Supplementary Note: Sequential mutations in a nanobody modelled against a DUF2541 family protein

An aspartate set among arginines and a lysine is the most distinctive feature of the site examined here. The site belongs to a DUF2541 family protein from a Lentisphaerota bacterium, and the sequence used may represent one domain of it.

Target sequence: MKKWAWALLIVLLGAAVAMGGKKKDRWEALTELSAGKDAKEVAVNRSIRMVQIECLDGSVIINTLVVREGGAKDALTVGRRFNAGDKQDLDLGRVRNVTGLRISDGGRGRYRVSTK

The binder is a nanobody (VHH), and the first parent sequence is as follows.

Starting binder sequence: QVQLVESGGGLVQAGGSLRLSCAASGYTLDDRSPGWFRQAPGKEREGVAAMSGDEDTILYADSVKGRFTISRDKGKNTVYLQMDSLKPEDTATYYCAAADDDDDDFWTLHWGQGTQVTVSS

Computed backbone of the complex, before any changes:
């Protein structure tokens, strides 16, 4: 004689959704730029550790990247040509409260600046 | 006049070590970002190591990480590249570069003349 055994699956729908901020583990695109003679200024105004330069088309030269933290600045030599599809990740060495990036570029191409 | 002069290159057997020096004159490296680059015949110039002006950001090419060390001596206005565990693939002309620090920006690089490193198997 078989009896039905009901497995009472009580799924308690907890409303305890803690607003845990996700760590910055995804690239966030800031802007796309056309390389040229003039240095570029990119607003950031957030905490980041990483910057990525990705050449989208043409050929781009990136000479320097200046990281601004309010009135303070720190320069990093890049000194590299990027062809379309090339990417470079730049580790700032620590999480920084970056207000802006200044980029010295050259060549004839477009590139994307991303952070995380 | 800004001048960067590399030295310390030479011929070395695989597994050996060399230390490159880049002496700067005409300006100080104190707040500039020095870097080492290399170019092998038939290849594009590539970055090897760079150090930010505050020294908190240090970059290495993946191919040299753990084997090469960039450093500097502010008293001698000189930047170094210590190269350990050298491989034949490290054979190249090595160049020092540093960002120009003018009031407008660090938008140009000054380059040295280069020093040859040859690693024999």
């Amino acid at each position: 004689m078989k009896k039905w055994a009901w497995a009472l699956l009580i799924v308690l729908l907890g409303a305890a959704v803690a607003m845990g901020g996700k760590k910055k583990d995804r690239w966030e695109a800031l802007t796309e730029l056309s390389a040229g003679k003039d240095a570029k200024e990119v607003a950031v105004n957030r905490s980041i550790r990483m910057v990525q330069i990705e050449c989208l088309d043409g050929s781009v030269i990136i000479n320097t990247l200046v990281v601004r933290e309010g009135g303070a600045k720190d320069a990093l030599t890049v000194g590299r040509r990027f062809n379309a599809g090339d990417k470079q990740d730049l580790d700032l060495g620590r999480v920084r409260n970056v207000t802006g990036l200044r980029i010295s570029d050259g060549g004839r191409g477009r590139y994307r600046v991303s952070t995380k | 006049q800004v001048q960067l002069v590399e030295s310390g290159g030479g011929l070395v057997q695989a597994g050996g070590s060399l230390r490159l020096s880049c002496a700067a004159s005409g300006y100080t490296l104190d707040d500039r970002s020095p870097g080492w680059f290399r170019q092998a015949p038939g290849k594009e110039r590539e970055g090897v190591a760079a150090m930010s002006g505050d020294e908190d950001t240090i970059l290495y090419a993946d191919s040299v990480k753990g084997r090469f060390t960039i450093s500097r001596d502010k008293g001698k206005n000189t930047v170094y590249l210590q190269m350990d565990s050298l491989k034949p693939e490290d054979t190249a002309t090595y160049y020092c570069a540093a960002a120009d620090d003018d009031d407008d920006d660090f938008w140009t690089l000054h380059w040295g003349q280069g020093t040859q490193v040859t690693v024999s198997s």

Residues are numbered sequentially along each chain shown. The aspartate is target D74. Next to it in sequence lie K73 on one side and the A75, L76 and T77 stretch on the other, while R94, R96 and R102 supply positive charge elsewhere in the site. L90 and L92 add greasy surface. In the starting model, binder CDR2 runs along D74 and the arginines, CDR1 meets T77, and CDR3 reaches N63, R102 and S104. Framework residue E44 of the binder pairs with target R81.

Each variant below is compared with the parent sequence, meaning the best design at that point. All structures and all effects on binding are computed, read from a structure prediction model's assessment of the interface, and none is measured.

1. The first mutation is S33V, in CDR1. In the parent sequence, S33 rests against target L76 and T77. Its backbone hydrogen-bonds to T77, and its side chain hydrogen-bonds to both the backbone and the side chain of the same residue. The grip of the S33V variant on the target is predicted to loosen, and the parent sequence is retained. The model does not place V33 with confidence, so no new contacts can be read. Valine is close to serine in size but has no hydroxyl, and the loss of side-chain hydrogen bonding to T77 is a likely reason.

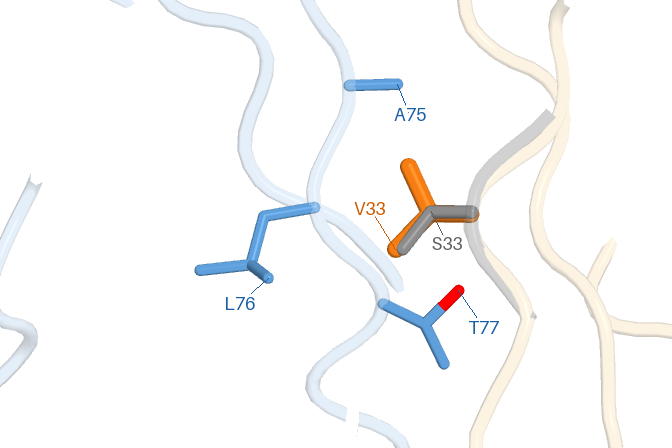
Close-up of S33V laid onto the earlier design's pose, with the old side chain in gray, the new one in orange, and target residues A75, L76 and T77 in blue. Only one of the repeated predictions is pictured each time, with dashes for its possible hydrogen bonds; the text counts only contacts that most of the models share.

2. The second variant carries F106A, in CDR3. The parent phenylalanine makes only marginal contact with target S104. What the F106A variant does to binding, relative to the parent sequence, is predicted to be essentially nothing, and the mutation is not carried forward. The position of A106 is not resolved confidently. Since F106 contributes so little contact in this model, its removal probably leaves little to lose.

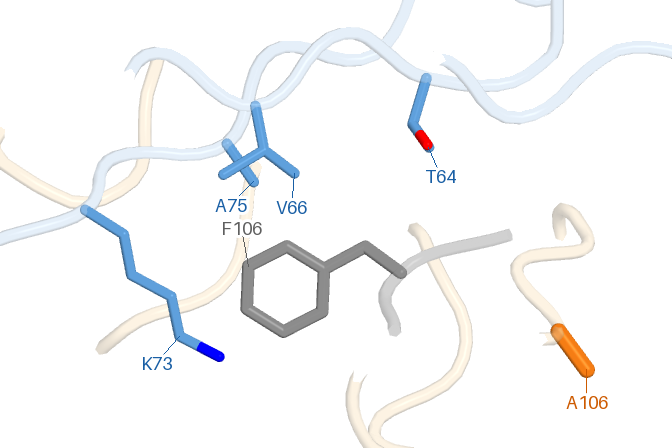
Close-up of F106A laid onto the earlier design's pose, with target residues T64, V66, K73 and A75.

3. The next mutation, D104W, also falls in CDR3. Binder D104 holds target R102 through a hydrogen bond from its backbone. The D104W variant's engagement with the target likely fades, and the parent sequence stands. The model gives W104 no reliable placement. The old contact runs through the backbone, so the loss of the acid does not by itself explain the result; the bulk of the tryptophan side chain may be what the loop cannot accommodate.

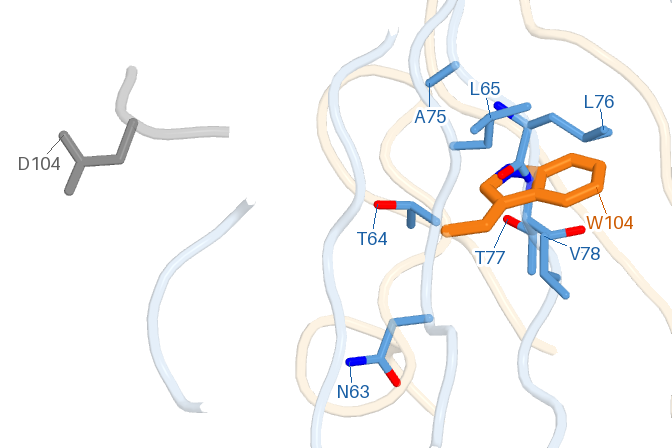
Close-up of D104W laid onto the earlier design's pose, with target residues N63, T64, L65, A75, L76, T77 and V78.

4. P34A changes the CDR1 residue that follows S33. The parent proline only grazes target T77. The grip of the P34A variant is predicted to loosen, and the proline is kept. No trustworthy pose is available for A34, and so slight a contact does not account for the loss. An effect on the shape of the loop is possible, but the model does not show one.

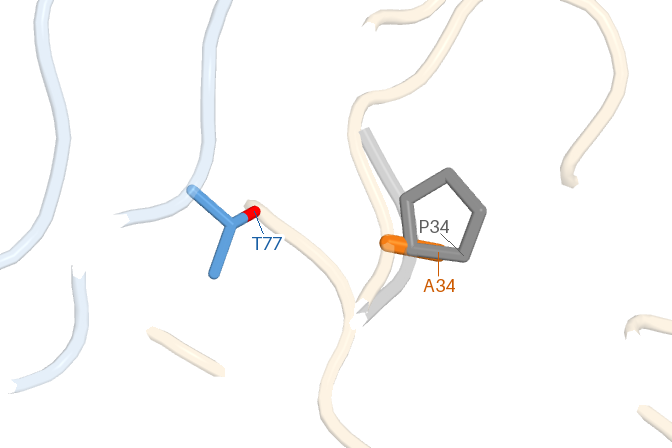
Close-up of P34A laid onto the earlier design's pose, with target residue T77.

5. L109S lies near the end of CDR3. The parent leucine sits against target N63 and T77. What the L109S variant does to binding, relative to the parent sequence, is predicted to be a large improvement, and L109S enters the parent sequence. S109 itself has no lasting contact with the target. Instead the whole pose shifts: binder E44 now lies against R81, and D101 against V66 and K73, while F37 leaves V78 and T57 loses both its contact and its hydrogen bond with L92. The smaller, polar side chain may allow the binder to settle differently, so the benefit appears indirect.

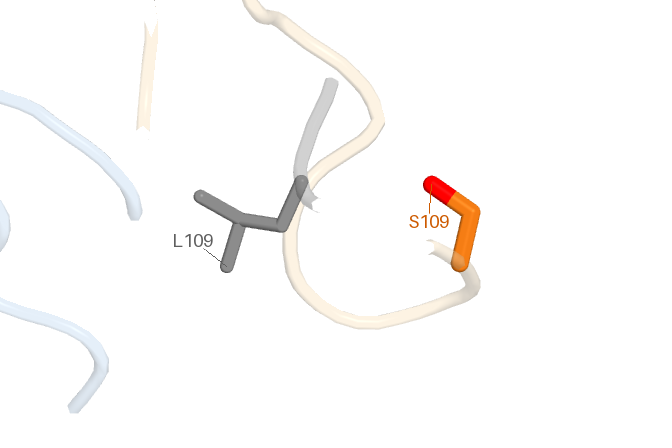
Close-up of L109S, with the old binder laid onto the new pose and no target residue near enough to be drawn.

6. L59F enlarges a hydrophobic side chain in CDR2. In the parent sequence, L59 lies against target Q88 and L90. The L59F variant's engagement with the target likely fades, and L59 is retained. F59 keeps both of these contacts, and binder T57 regains contact with L92, so the contact list does not explain the loss. A ring slightly too large for the space is one possibility.

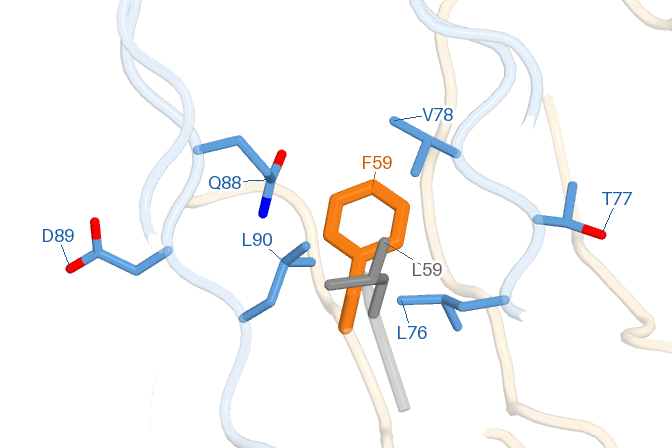
Close-up of L59F, with target residues L76, T77, V78, Q88, D89 and L90.

7. S33N returns to the CDR1 serine. In the current parent sequence, S33 touches target A75 as well as L76 and T77, and it keeps its backbone and side-chain hydrogen bonds to T77. The grip of the S33N variant is predicted to loosen greatly, and the parent sequence is unchanged. The model cannot settle N33 in a dependable position. Asparagine is polar, as serine is, but larger, which suggests that polarity without small size does not suffice here.

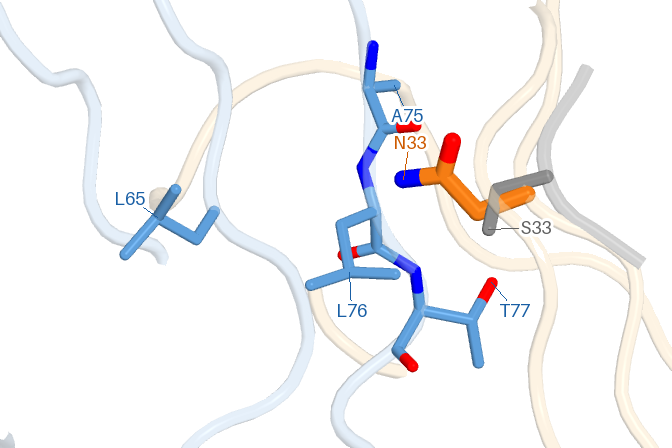
Close-up of S33N laid onto the earlier design's pose, with target residues L65, A75, L76 and T77.

8. D56P replaces an acid in CDR2. Binder D56 forms a salt bridge with target R94. What the D56P variant does to binding, relative to the parent sequence, is predicted to be a large reduction, and D56 stays. P56 has no confidently modelled contacts. Proline brings neither a charge nor a hydrogen-bonding side chain to this arginine-rich edge, a probable reason for the loss.

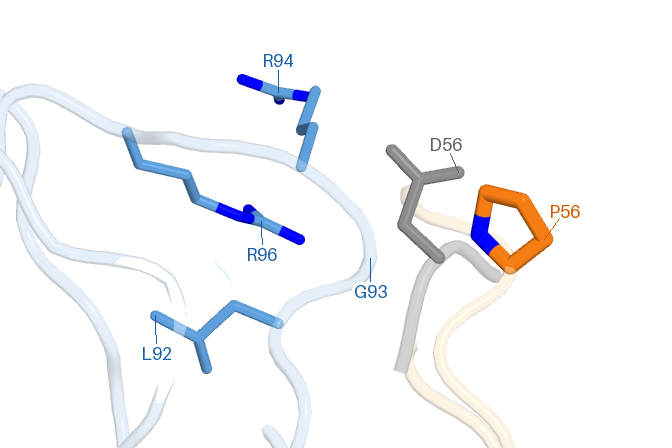
Close-up of D56P laid onto the earlier design's pose, with target residues L92, G93, R94 and R96.

9. The next variant combines D54Y+D56T+D101I. Binder D54 pairs with target R94 and R96 and contacts D74, to which its backbone hydrogen-bonds despite the like charge nearby. D56 pairs with R94, and D101 pairs with K73 while also touching V66. The variant's engagement with the target likely fades, and none of the three is carried forward. Y54 keeps the backbone bond to D74, lies against K73 and D74, and adds a side-chain bond to the backbone of K73. T56 hydrogen-bonds to D74 and R96 and, through its backbone, to G93. I101 touches A75, W107 gains N63, and D104 loses its bond to target S104. Removing three negative charges from a basic surface may outweigh these gains, though the share of each mutation is unknown.

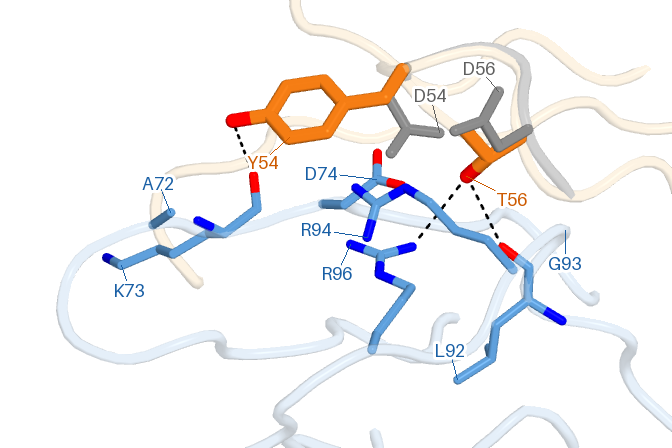
Close-up of D54Y and D56T, with target residues A72, K73, D74, L92, G93, R94 and R96.

10. S52R+D54N+D103S spans CDR2 and CDR3. The side chain of S52 hydrogen-bonds to target D74 and rests on L76; D54 pairs with R94 and R96 beside D74; D103 has only faint contact with T64 and S104. The grip of this variant is predicted to loosen greatly, and the parent sequence is kept. None of the three new residues is placed confidently. Together the mutations add a positive charge and remove two negative ones near target arginines, a plausible cause that cannot be divided among them.

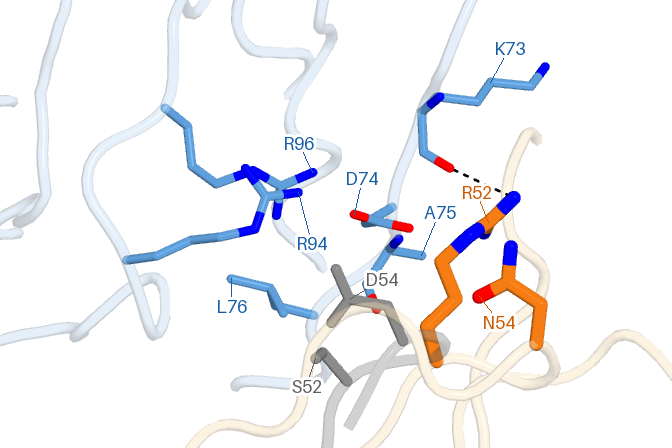
Close-up of S52R and D54N, with target residues K73, D74, A75, L76, R94 and R96.

11. S33R puts a long, charged side chain at the CDR1 position that otherwise contacts target A75, L76 and T77 and hydrogen-bonds to T77. What the S33R variant does to binding, relative to the parent sequence, is predicted to be a reduction, and S33 remains. R33 still touches A75 and keeps a side-chain bond to T77, but the pose moves. Binder G47 gains a backbone bond to G79, and T57 recovers its contact and hydrogen bond with L92. In exchange, F37 leaves T77, D54 loses R96, and D101 loses V66. The size of arginine probably forces this rearrangement.

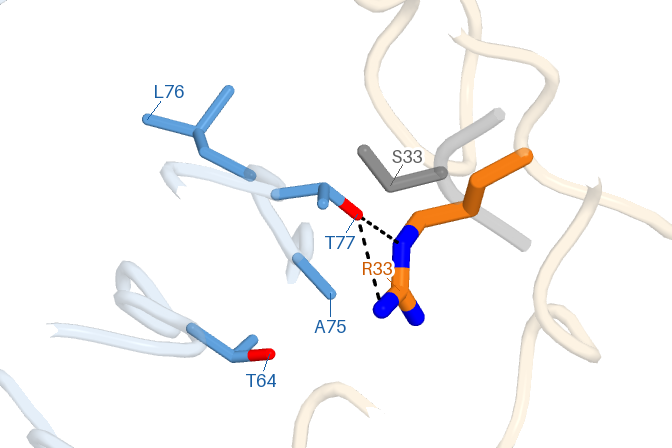
Close-up of S33R, with target residues T64, A75, L76 and T77.

12. S33P tests the same serine, with the same contacts to target A75, L76 and T77, against a rigid residue. The S33P variant's engagement with the target likely fades, and by a large margin, so the serine is kept. No pose for P33 can be relied on. Proline has no polar side chain with which to replace the hydrogen bonds to T77, which probably contributes.

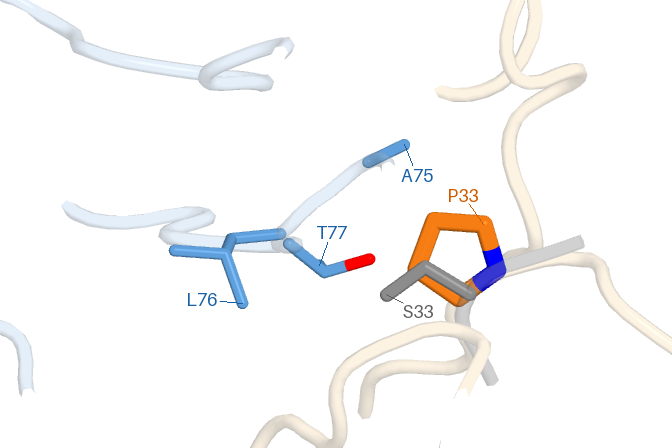
Close-up of S33P, with target residues A75, L76 and T77.

13. The next variant combines G53A+D56S+W107D. The backbone of G53 hydrogen-bonds to target D74 and to the backbone of A75; D56 pairs with R94; W107 lies against I61 and G79. The grip of this variant is predicted neither to tighten nor to loosen, and the parent sequence is retained. A53 keeps both backbone bonds, S56 hydrogen-bonds to D74 and R96, and D107 has no stable contact. Binder D103 and D104 gain backbone bonds to T64 and S104, and F106 reaches N63, while E44 leaves R81 and D54 loses R94. New polar contacts may offset the lost ones, but the three effects cannot be separated.

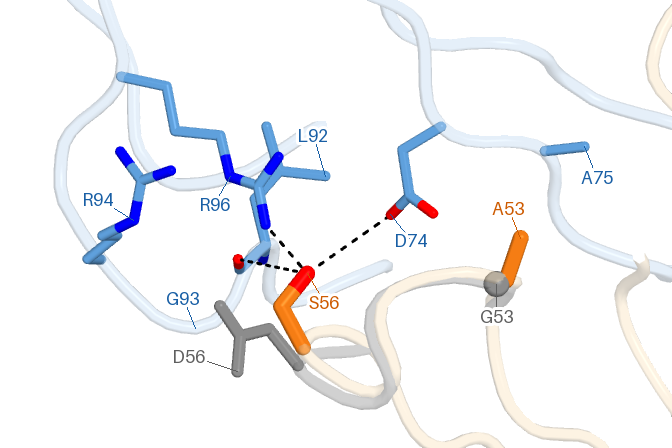
Close-up of D56S and G53A, with target residues D74, A75, L92, G93, R94 and R96.

14. A50N+D54Y+A99L enlarges three side chains. Binder A50 sits against target T77, A99 only brushes T64 and T77, and D54 pairs with R94 and R96 beside D74. What this variant does to binding, relative to the parent sequence, is predicted to be a reduction, and no mutation is carried forward. N50 keeps its contact with T77 and adds side-chain bonds to the backbone of T77 and V78. L99 settles against T64, T57 against L92, and F106 against N63 and G79. Y54 stays on D74 but loses both arginine pairings, and that lost charge may outweigh the added contacts, although the mutations are not isolated.

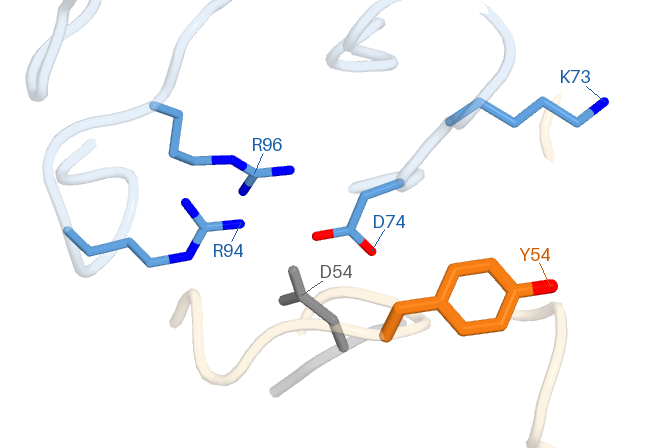
Close-up of D54Y, with target residues K73, D74, R94 and R96.

15. D101F exchanges a CDR3 acid for an aromatic residue. Binder D101 forms a salt bridge with target K73 and also touches V66. The D101F variant's engagement with the target likely remains steady, and D101 is kept. F101 spreads over K73, D74 and A75, while D56 gains a pairing with R96 and D54 loses the one with R94. The broader contact of the ring may compensate for the missing charge.

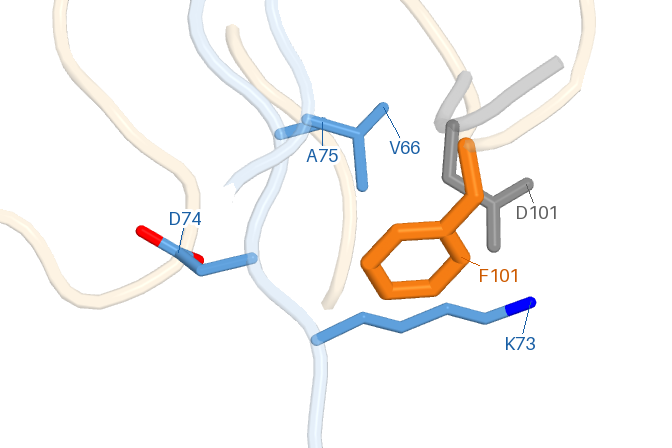
Close-up of D101F, with target residues V66, K73, D74 and A75.

16. T57I makes a CDR2 side chain fully hydrophobic. Binder T57 rests on target L76, and its side chain hydrogen-bonds to the backbone of D91. The grip of the T57I variant is predicted to tighten greatly, and I57 joins the parent sequence. I57 gives up the hydrogen bond but covers L76, L92 and part of R96, and W107 now touches R80. Greater hydrophobic contact with the two leucines is the likely reason.

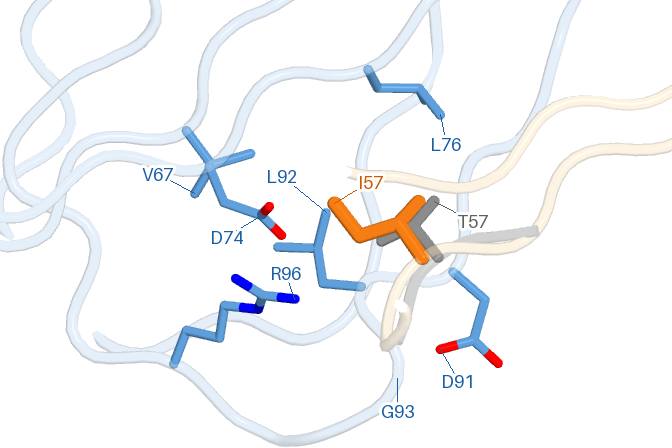
Close-up of T57I, with target residues V67, D74, L76, D91, L92, G93 and R96.

17. The next variant combines G53S+D103G+D104S. The backbone of G53 bonds to target D74 and A75. Binder D103 has weak contact with N63, T64 and S104, while D104 pairs with R102, bonds to target S104, and reaches N63 through its backbone. What this variant does to binding, relative to the parent sequence, is predicted to be an improvement, and all three mutations are carried forward. S53 keeps the backbone bonds and adds side-chain bonds to D74 and to the backbone of A75. The backbones of G103 and binder S104 bond to R102 and T64. Binder A99 gains contact and a backbone bond with T77, and D105 touches N63, whereas E44, D101 and F106 lose contact with R81, K73 and T77 respectively. The added polar contacts at S53 may help, but the credit remains shared.

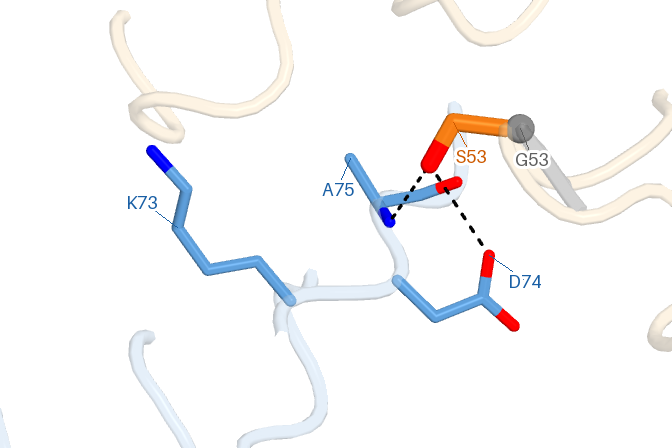
Close-up of G53S, with target residues K73, D74 and A75.

18. S52G removes a CDR2 side chain that hydrogen-bonds to target D74 and rests on L76. The S52G variant's engagement with the target likely fades, and S52 is retained. G52 keeps only faint contact with D74, A75 and L76. Binder S33 turns to bond with D74 and the backbone of A75, at the cost of its contact with L76 and of two hydrogen bonds to T77, while E44 again touches R81. Glycine has no side chain to supply the lost bond to D74, a likely reason.

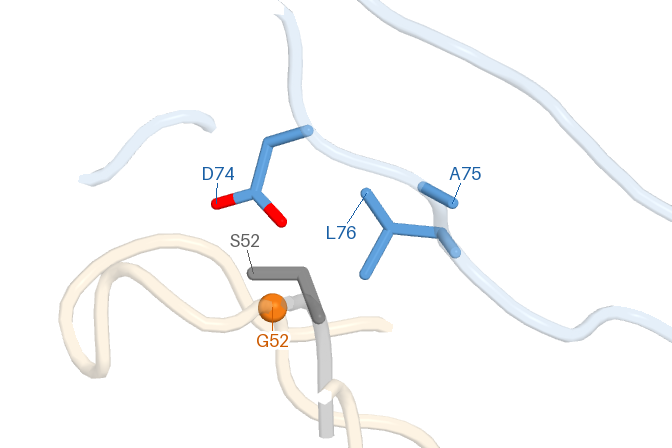
Close-up of S52G, with target residues D74, A75 and L76.

19. S52R+S53H+T108P changes two neighbouring serines and a CDR3 threonine. S52 and S53 both hydrogen-bond to target D74, S53 also bonds to A75, and T108 lies against N63. The grip of this variant is predicted to loosen greatly, and the parent sequence is unchanged. The model places none of the new residues confidently. Replacing two small hydroxyl side chains with bulkier ones may disturb the contacts around D74, though T108P could also contribute.

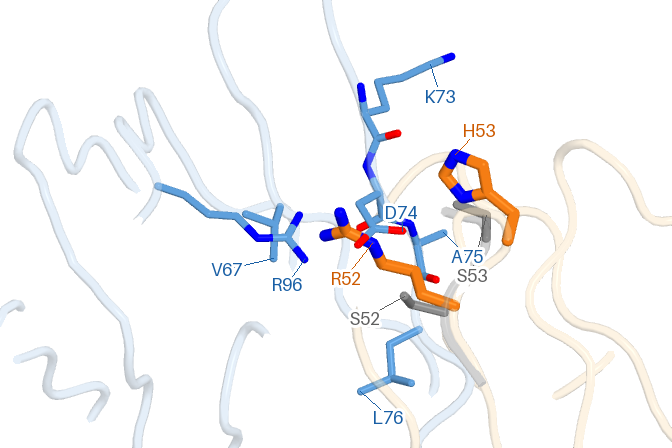
Close-up of S52R and S53H laid onto the earlier design's pose, with target residues V67, K73, D74, A75, L76 and R96.

The overall best design is the variant of paragraph 17, which carries G53S, T57I, D103G, D104S and L109S. Its binding is predicted to be far better than that of the starting binder, and its modelled interface is confident.

Final binder sequence: QVQLVESGGGLVQAGGSLRLSCAASGYTLDDRSPGWFRQAPGKEREGVAAMSSDEDIILYADSVKGRFTISRDKGKNTVYLQMDSLKPEDTATYYCAAADDDGSDFWTSHWGQGTQVTVSS

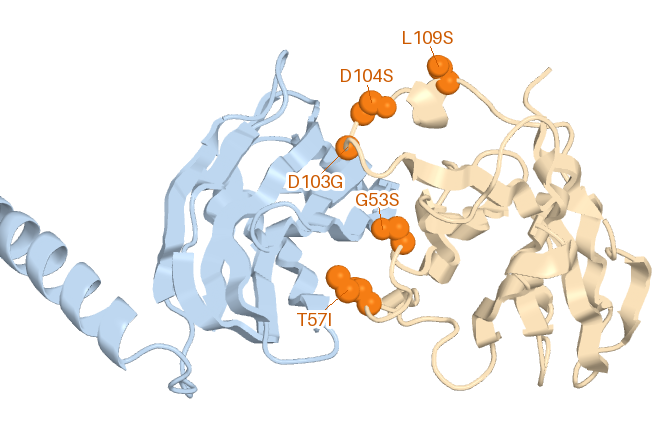
The whole final complex, with the target in pale blue, the binder in pale orange, and the side chains that differ from the start shown as orange spheres.

What this target wants from a binder, as far as the predictions go, is a close polar fit around D74 and T77, negative charge toward the arginines, and hydrophobic cover over the leucines. At binder position 33 the predictions favor serine, small and hydroxyl-bearing: valine, asparagine, arginine and proline all score as losses against T77. Position 52 also favors serine, since glycine alone weakens the predicted binding and arginine appears only in variants that lose heavily. Serine at position 53 adds polar contacts to D74 and A75, but it is tested only alongside other changes.

Facing R94 and R96, an acid at position 54 looks worth keeping, because every variant without it is predicted to be worse; each of those variants also carries other mutations. Position 56 is less strict. Proline is strongly disfavored, whereas serine occurs in a combination that holds steady. Position 57 gives the clearest hydrophobic lesson, with isoleucine covering L76 and L92, while at position 59 leucine is preferred to the larger phenylalanine.

CDR3 calls for restraint. Serine at position 109 is strongly favored over leucine, though seemingly through a shift in pose. Tryptophan at position 104 is disfavored, while glycine at 103 and serine at 104 belong to a favorable combination whose credit cannot be divided. Position 101 accepts either an acid or an aromatic residue near K73. The predictions therefore advise against bulk at the CDR1 serine, added positive charge near the arginines, and any assumption that more contacts mean tighter binding.